Interviewer: A leucine on one helix of the target meets both CDR1 and CDR3 of our starting nanobody. That target is a bacterial NIF system FeS cluster assembly NifU C-terminal domain-containing protein.

Its sequence is: MPARANTNTAAEPAGHGASGQPAARSHAATRERIGTIINLIRPAVQSDGGDVEFVEFTPGGVVRIRLHGACVGCPSSIITLKSGIERNLRDHVPEVVRVEAVE

The nanobody, numbered sequentially along its chain, starts as: QVQLVESGGGLVQPGGSLRLSCAASGFPLELLPMTWVRQAPGKGPEWIADIYLKEPRIRDDSTKGRFTISRDNAKNTLYLQMTSLKPEDTALYYCTAGIHLGDGSRFLPLYRGPGTQVTVSS

Folding the sequences together gives this model.
């Protein structure tokens, strides 16, 4: 009787969470990268008497932050800081669509 | 745990050359705009050069093209190549990491090294 070495295993389904889990894992890894970048910025803001807090990263690509404390200049400085954070994040995290400051 | 440490300064004669290094630890230095700043005694800080973005961009911001900024991402190190040094280049040289603010016209420094002294004297 002939012996057969059968190696056909091509019938595997897509990923463990084929119904949508790959997006959730990619989202979590992206969120961690965003947090790393924000944490690089945070100590300088704290030394000026303020804070920047990472609140959430939405499925739609919105990063929400909370800005606290002393203005480094005026209300336009708060807008200026948000825009600078957004630029830096988007340079390194293309999944980020925009940054929003929340209360 | 973020740390910037400069080296390569020293005493050099006019016309000489030096390469300053700024070793970064605690973050990949390509994540932030990096600058070289110098400060002579009794003077305010003077911005020399910066480098940022995914593709390295070398700007010769030093006067008369004598200084060149560069970056080695694999070594996590920033450089300032100085040539044709003059006594007026005598200063403490330090690197900073920061972010650009607003429309990019302002710079918020996040981290600064202790600096390395460059003395140009005959």
């Amino acid at each position: 009787m002939p012996a057969r070495a059968n190696t056909n295993t091509a019938a595997e389904p897509a990923g463990h969470g084929a119904s949508g889990q790959p997006a959730a894992r990619s989202h979590a890894a992206t969120r961690e990268r965003i947090g790393t970048i924000i944490n690089l910025i945070r100590p300088a803001v704290q030394s000026d008497g303020g804070d920047v807090e990472f609140v959430e990263f939405t499925p739609g690509g919105v990063v929400r932050i909370r800005l606290h404390g002393a203005c480094v200049g005026c209300p336009s400085s708060i807008i200026t800081l948000k825009s600078g954070i957004e630029r830096n994040l988007r340079d390194h995290v293309p999944e980020v669509v925009r940054v929003e400051a929340v209360e | 745990q973020v740390q910037l440490v400069e080296s390569g300064g020293g005493l050099v004669q006019p016309g000489g050359s030096l390469r300053l290094s700024c070793a970064a630890s605690g973050f990949p230095l390509e994540l932030l705009p990096m600058t070289w700043v110098r400060q002579a005694p009794g003077k305010g800080p003077e911005w020399i050069a910066d480098i940022y973005l995914k593709e390295p961009r070398i700007r010769d911001d030093s006067t008369k093209g004598r200084f060149t900024i560069s970056r080695d991402n694999a070594k996590n190190t920033l450089y300032l190549q100085m040539t044709s040094l003059k006594p007026e280049d005598t200063a403490l040289y330090y690197c900073t990491a920061g972010i650009h603010l607003g429309d990019g016209s302002r710079f918020l420094p996040l981290y600064r090294g202790p600096g390395t002294q460059v003395t140009v004297s005959s």

How do they fit together?

Designer: Every structure and binding effect here is computed, not measured. That leucine, target L40, touches binder F27, L31 and Y111. Binder Y52 hydrogen-bonds to N88, D91 and H92 on another target helix.

Interviewer: The first mutant has binder substitutions L31F, K54D and H100G. L31 rests against target L40 and H92, K54 has no lasting partner, and H100 grazes target G84 and R87. Does the modelled complex tighten or loosen?

Designer: It loosens greatly. F31 keeps the old contacts and adds target R33 and I37, so contacts don't explain the drop.

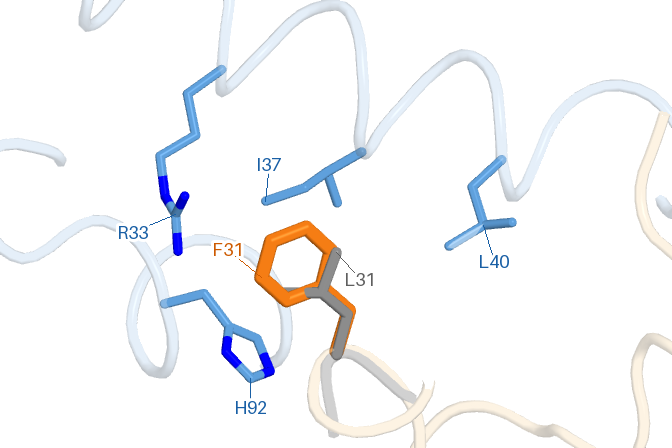
L31F is shown with target R33, I37, L40 and H92, with the old side chain gray, the new one orange and the target's residues blue. Throughout, dashed lines are the polar contacts of just the one model drawn; the text counts only contacts that most of the models share.

Interviewer: Does L31V with L110Y enhance predicted affinity over the start? Binder L110 lies against target I41 and A44.

Designer: No, it is much diminished. Y110 keeps those partners, but V31 retains only its backbone hydrogen bonds to target N88 and H92. Valine may be too short.

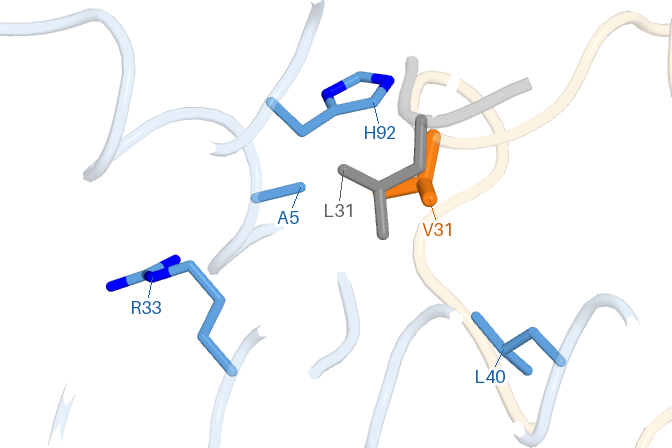
L31V is shown with target R33, L40 and H92.

Interviewer: L31F, Y52R and L110F replace those same leucines and the tyrosine bonded to target N88, D91 and H92. Is affinity lost?

Designer: Yes, predicted affinity falls, and the pose shifts. R52 forms a salt bridge with target D91 but sits near positive R87. Repulsion and lost hydrogen bonds may contribute.

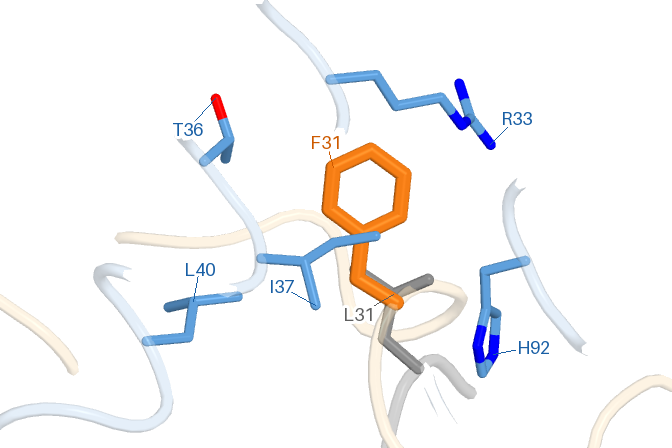
L31F is shown with target R33, T36, I37, L40 and H92.

Interviewer: Binder P28 has no regular partner, while Y111 touches target L40 and hydrogen-bonds to its backbone. Verdict on P28E with Y111L?

Designer: Beneficial in the prediction, so both carry forward. In a shifted pose, L111 disengages, while binder E28 and E30 form salt bridges with target R33. That charge pairing plausibly outweighs losing the tyrosine.

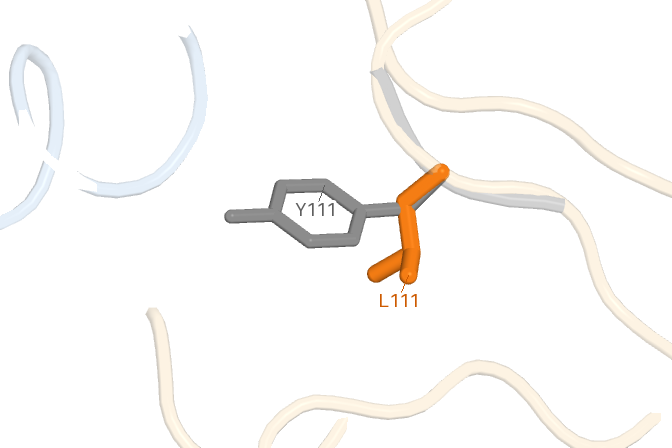
Y111L is shown with the old binder laid onto the new pose and no target residue near enough to draw.

Interviewer: Binder G102 hydrogen-bonds through its backbone to target R87, D103 grazes that arginine, and P109 grazes target A44. Do G102S, D103V and P109F weaken or strengthen binding?

Designer: They sharply weaken predicted binding, leaving no reliable pose to read. Replacing glycine and proline might reshape CDR3.

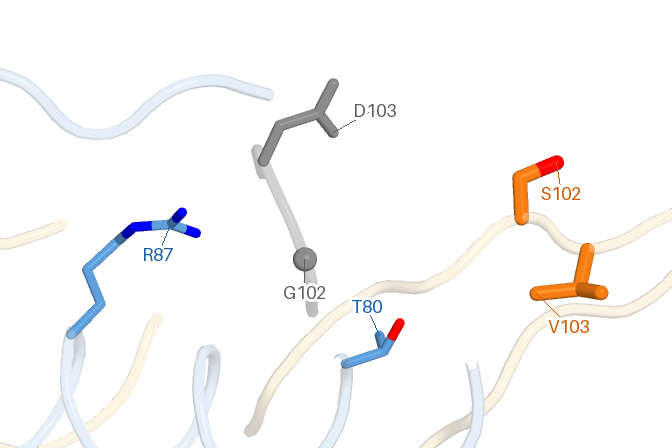
D103V and G102S are overlaid on the earlier pose beside target T80 and R87.

Interviewer: Are R57N, G102A and G104A favourable or unfavourable? Binder R57 touches target P2 and the like-charged R4, G102 bonds to target R87, and G104 skims it.

Designer: Unfavourable, as modelled. The pose moves, N57 disengages, A102 meets target T80, and binder L31 loses its backbone bond to target N88. The lost contacts may cost more than relieving the repulsion saves.

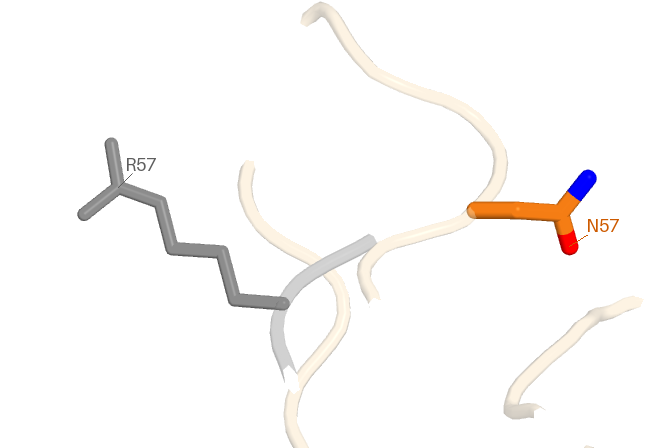
R57N is shown with the old binder laid onto the new pose and no target residue within drawing range.

Interviewer: Take Y52F, S105Q and L110P. Y52 now bonds to target D91 and touches H92, S105 brushes target M1, and L110 meets target L40 and I41. Is the modelled complex tighter or looser?

Designer: Far looser, with no trustworthy placement. Phenylalanine lacks the hydrogen-bonding hydroxyl, and proline constrains the backbone; either could be responsible.

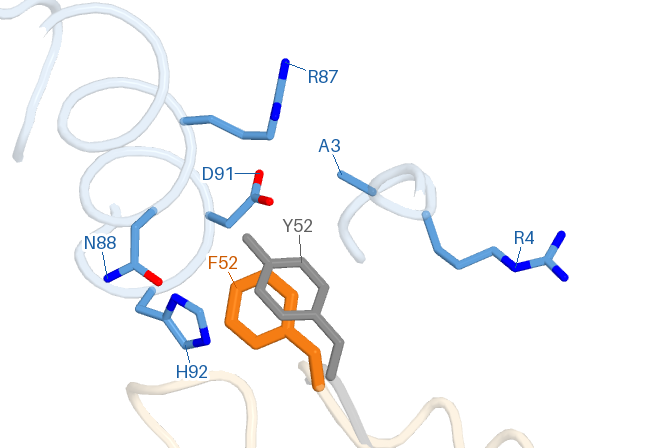
Y52F is overlaid on the earlier pose beside target R87, N88, D91 and H92.

Interviewer: Do L32F, I99L and L111Y enhance affinity over the best design so far? L32 only skims target I37, L40, N88 and H92, I99 touches target I41 and N88, and L111 is unengaged.

Designer: Yes, predicted affinity is enhanced, and all three are kept. The pose shifts, F32 settles against target L40, I41 and N88, and L99 keeps isoleucine's partners. Y111 regains its hold on target L40, and binder Y52 its bonds to target N88 and H92. The phenyl ring probably fills space that leucine leaves open, though no substitution earns sole credit.

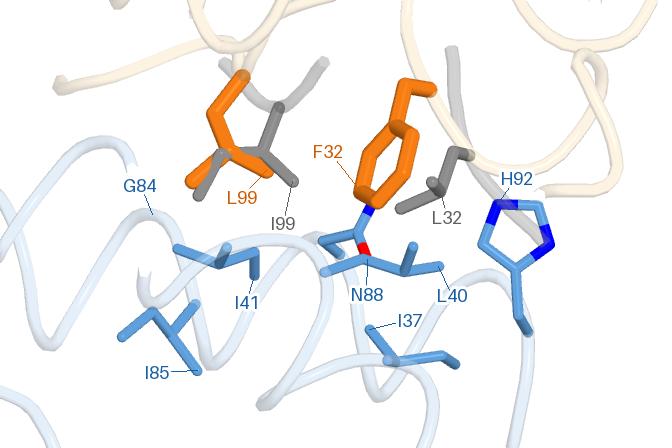
I99L and L32F are shown with target I37, L40, I41, G84, I85 and N88.

Interviewer: Binder L31 now touches target I37 and H92, while F32 and L99 share target I41 and N88. Does a mutant with L31F, F32L and L99I lose affinity?

Designer: Yes, the predicted loss is large. F31 trades target I37 for R33, L32 holds only target L40, and I99 adds target G84. Poorer coverage of the hydrophobic helix face is a likely cause.

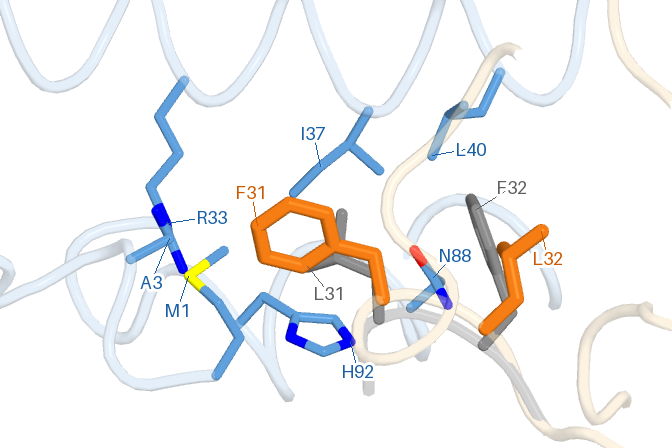
L31F and F32L are shown with target R33, I37, L40, N88 and H92.

Interviewer: And the verdict on L31Y with F32L, replacing the leucine against target I37 and H92 and the ring against target L40, I41 and N88?

Designer: Strongly detrimental in the model. Y31 touches target L40 and H92, while L32 scarcely reaches target N88. Binder L99 is intact, so these CDR1 substitutions apparently suffice for a large loss.

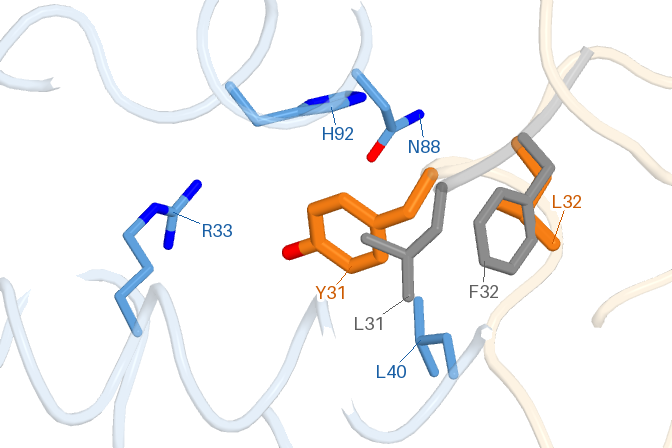
L31Y and F32L are shown with target R33, L40, N88 and H92, with the old binder laid onto the new pose.

Interviewer: Do F32P, L108K and Y111M weaken or strengthen binding? F32 and Y111 both lean on target L40, and L108 brushes target L81.

Designer: Predicted binding weakens greatly. P32 keeps only target L40, M111 hardly reaches it and lacks the hydrogen bond, and K108 finds no partner. Removing both rings probably uncovers hydrophobic surface.

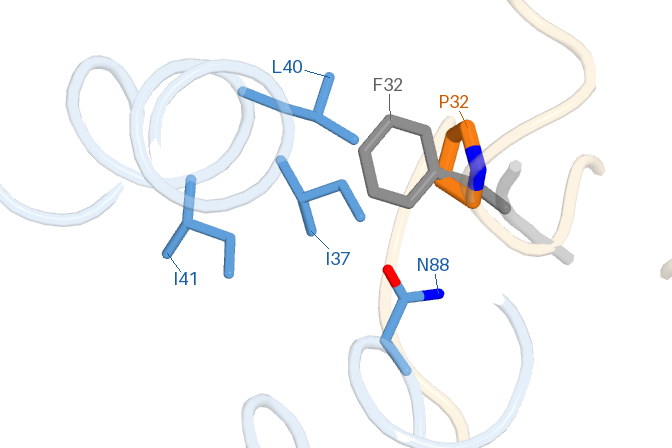
F32P is shown with target I37, L40, I41 and N88.

Interviewer: Binder E30 skims target H92, while L31 and F32 cover target I37, L40 and I41. Are E30D, L31F and F32L favourable or unfavourable?

Designer: Very unfavourable, by prediction. The backbone bonds at position 31 survive, but F31 and L32 rest only against target L40. Moving the ring one position earlier seems a poor exchange.

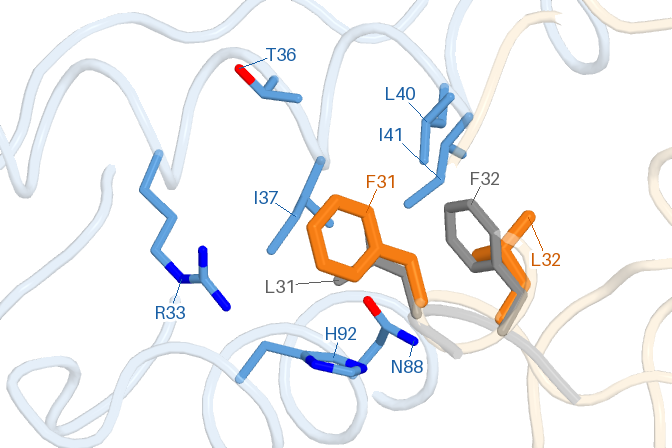
L31F and F32L are shown with target I37, L40, I41, N88 and H92.

Interviewer: Binder G102 has its backbone bond to target R87, and R106 grazes target T80. Do G102P and R106G tighten or loosen the complex?

Designer: Neither; the modelled complex holds about as well, and the mutant isn't kept. P102 meets target S83, G106 is unengaged, and binder L101 takes over the backbone bond to R87, perhaps balancing things.

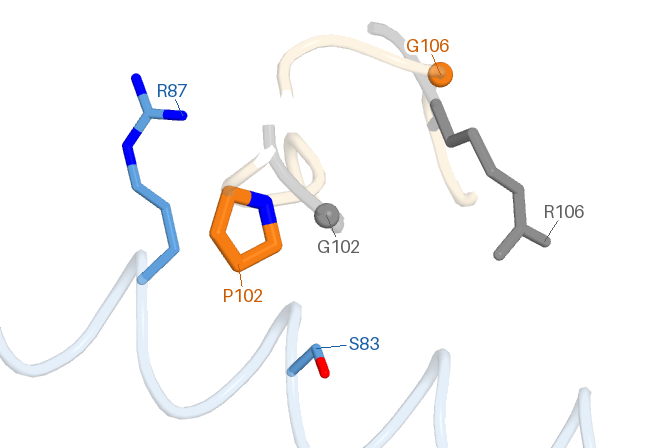
G102P and R106G are shown with target S83 and R87, with the old binder laid onto the new pose.

Interviewer: Do G26V, Y52T and L99V enhance affinity? G26 brushes target L40, Y52 bonds to target N88, D91 and H92, and L99 touches target I41 and N88.

Designer: No, predicted affinity is greatly diminished, and the pose is too uncertain to interpret. Threonine and valine may be too short to reach those partners.

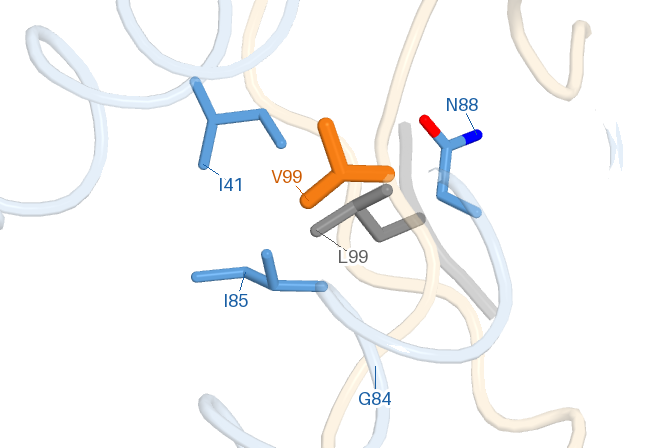
L99V is overlaid on the earlier pose beside target I41, G84, I85 and N88.

Interviewer: Is affinity lost with E30D, F32L and S105D? E30 skims target H92, F32 spans target L40, I41 and N88, and S105 has no lasting contact.

Designer: Yes, a loss is predicted. Neither aspartate gains a partner, and L32 keeps only target L40, which binder Y111 no longer leans on. The missing ring is the likeliest cause.

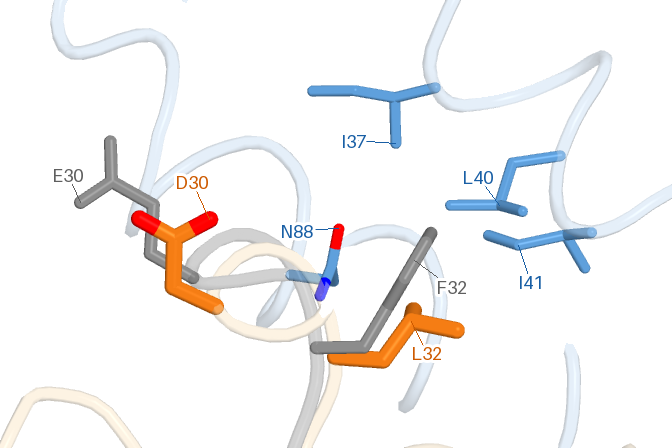
F32L and E30D are shown with target I37, L40, I41 and N88.

Interviewer: Binder F27 touches target L40, L31 meets target I37 and H92, and Y52 bonds to target N88, D91 and H92. Verdict on F27L, L31Y and Y52H?

Designer: Detrimental, as computed. Y31 gains a hydrogen bond to target R33, but L27 nearly loses target L40, and H52 bonds only to target D91. The smaller side chains at 27 and 52 probably give up too much.

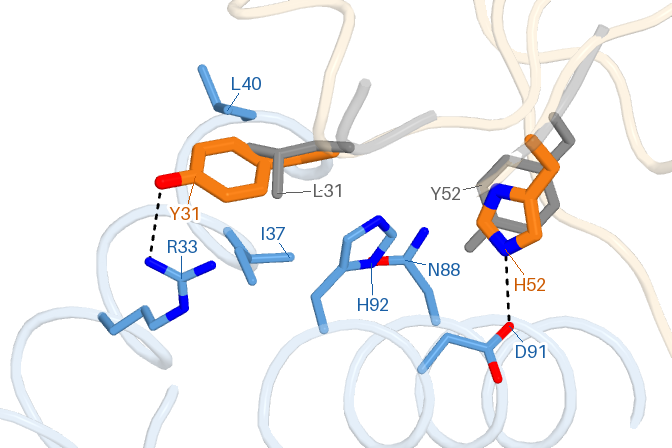
L31Y and Y52H are shown with target R33, I37, N88, D91 and H92.

Interviewer: Do P33W, P56T and G102P weaken or strengthen binding? Neither old proline engages the target consistently, and G102 bonds to target R87.

Designer: They strengthen predicted binding, giving a new best design so far. P102 meets target S83, while W33 and T56 stay unengaged. Binder Y52 settles against target H92 and L53 against target D91, though F32 and Y52 let go of target N88. Since G102P looks neutral alongside R106G, W33 or T56 may help indirectly through loop shape; the contacts don't settle it.

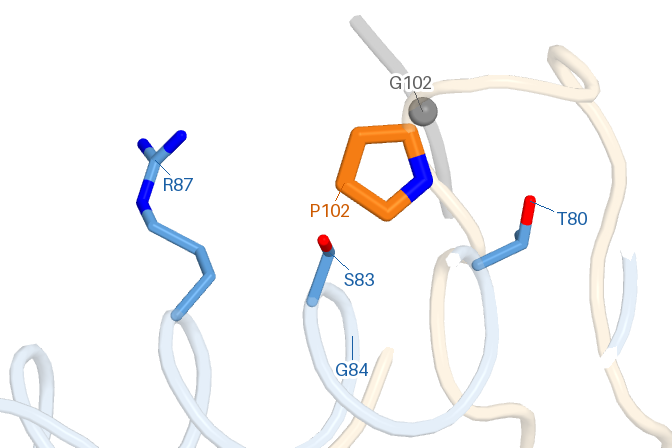
G102P is shown with target T80, S83, G84 and R87.

Interviewer: Are L99W, R106N and L110W favourable or unfavourable? L99 touches target I41, G84 and N88, R106 is free, and L110 meets target I41.

Designer: Highly unfavourable in the prediction. W99 reaches target I37 and I85, and W110 adds target L40 and A44. But binder F32 loses target I41, and Y111 no longer rests against target L40, so the tryptophans may crowd out useful neighbours.

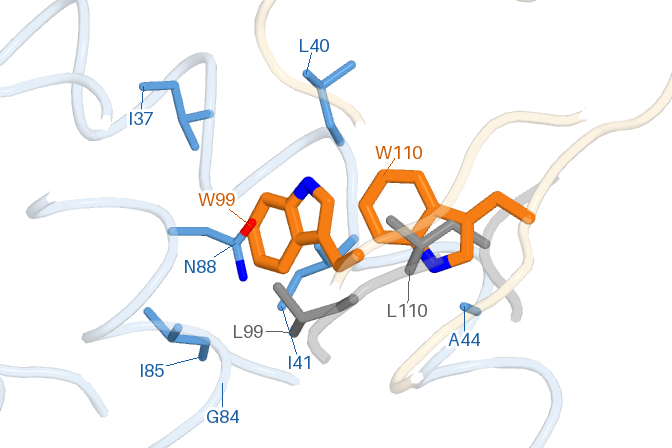
L99W and L110W are shown with target I37, L40, I41, A44, I85 and N88.

Interviewer: Which design is best overall?

Designer: The one carrying P28E, L32F, P33W, P56T, I99L and G102P. It is predicted to bind far better than the start, with a confidently modelled interface.

Its sequence is: QVQLVESGGGLVQPGGSLRLSCAASGFELELFWMTWVRQAPGKGPEWIADIYLKETRIRDDSTKGRFTISRDNAKNTLYLQMTSLKPEDTALYYCTAGLHLPDGSRFLPLYRGPGTQVTVSS

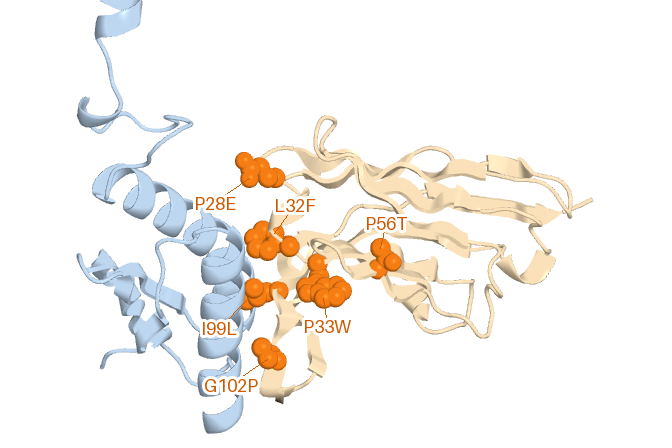
The whole final complex shows the target in pale blue and the binder in pale orange, with side chains that differ from the start as orange spheres.

Interviewer: What does this target want from a binder?

Designer: The predictions favour closely fitted hydrophobic cover for target I37, L40 and I41: phenylalanines at binder 27 and 32, leucines at 31, 99 and 110, and a tyrosine at 111 that also bonds to the target backbone. Around that patch, they favour binder E28 opposite target R33, Y52 bonding to target D91 and H92, and the backbone of L31 bonding to target N88 and H92. Proline is accommodated at binder 102.

Because the substitutions come in groups, individual blame remains an inference. Still, the predictions argue against valine or an aromatic at 31, shrinking 32, replacing Y52, and putting tryptophans at 99 and 110, even when the bulkier residues touch more of the target.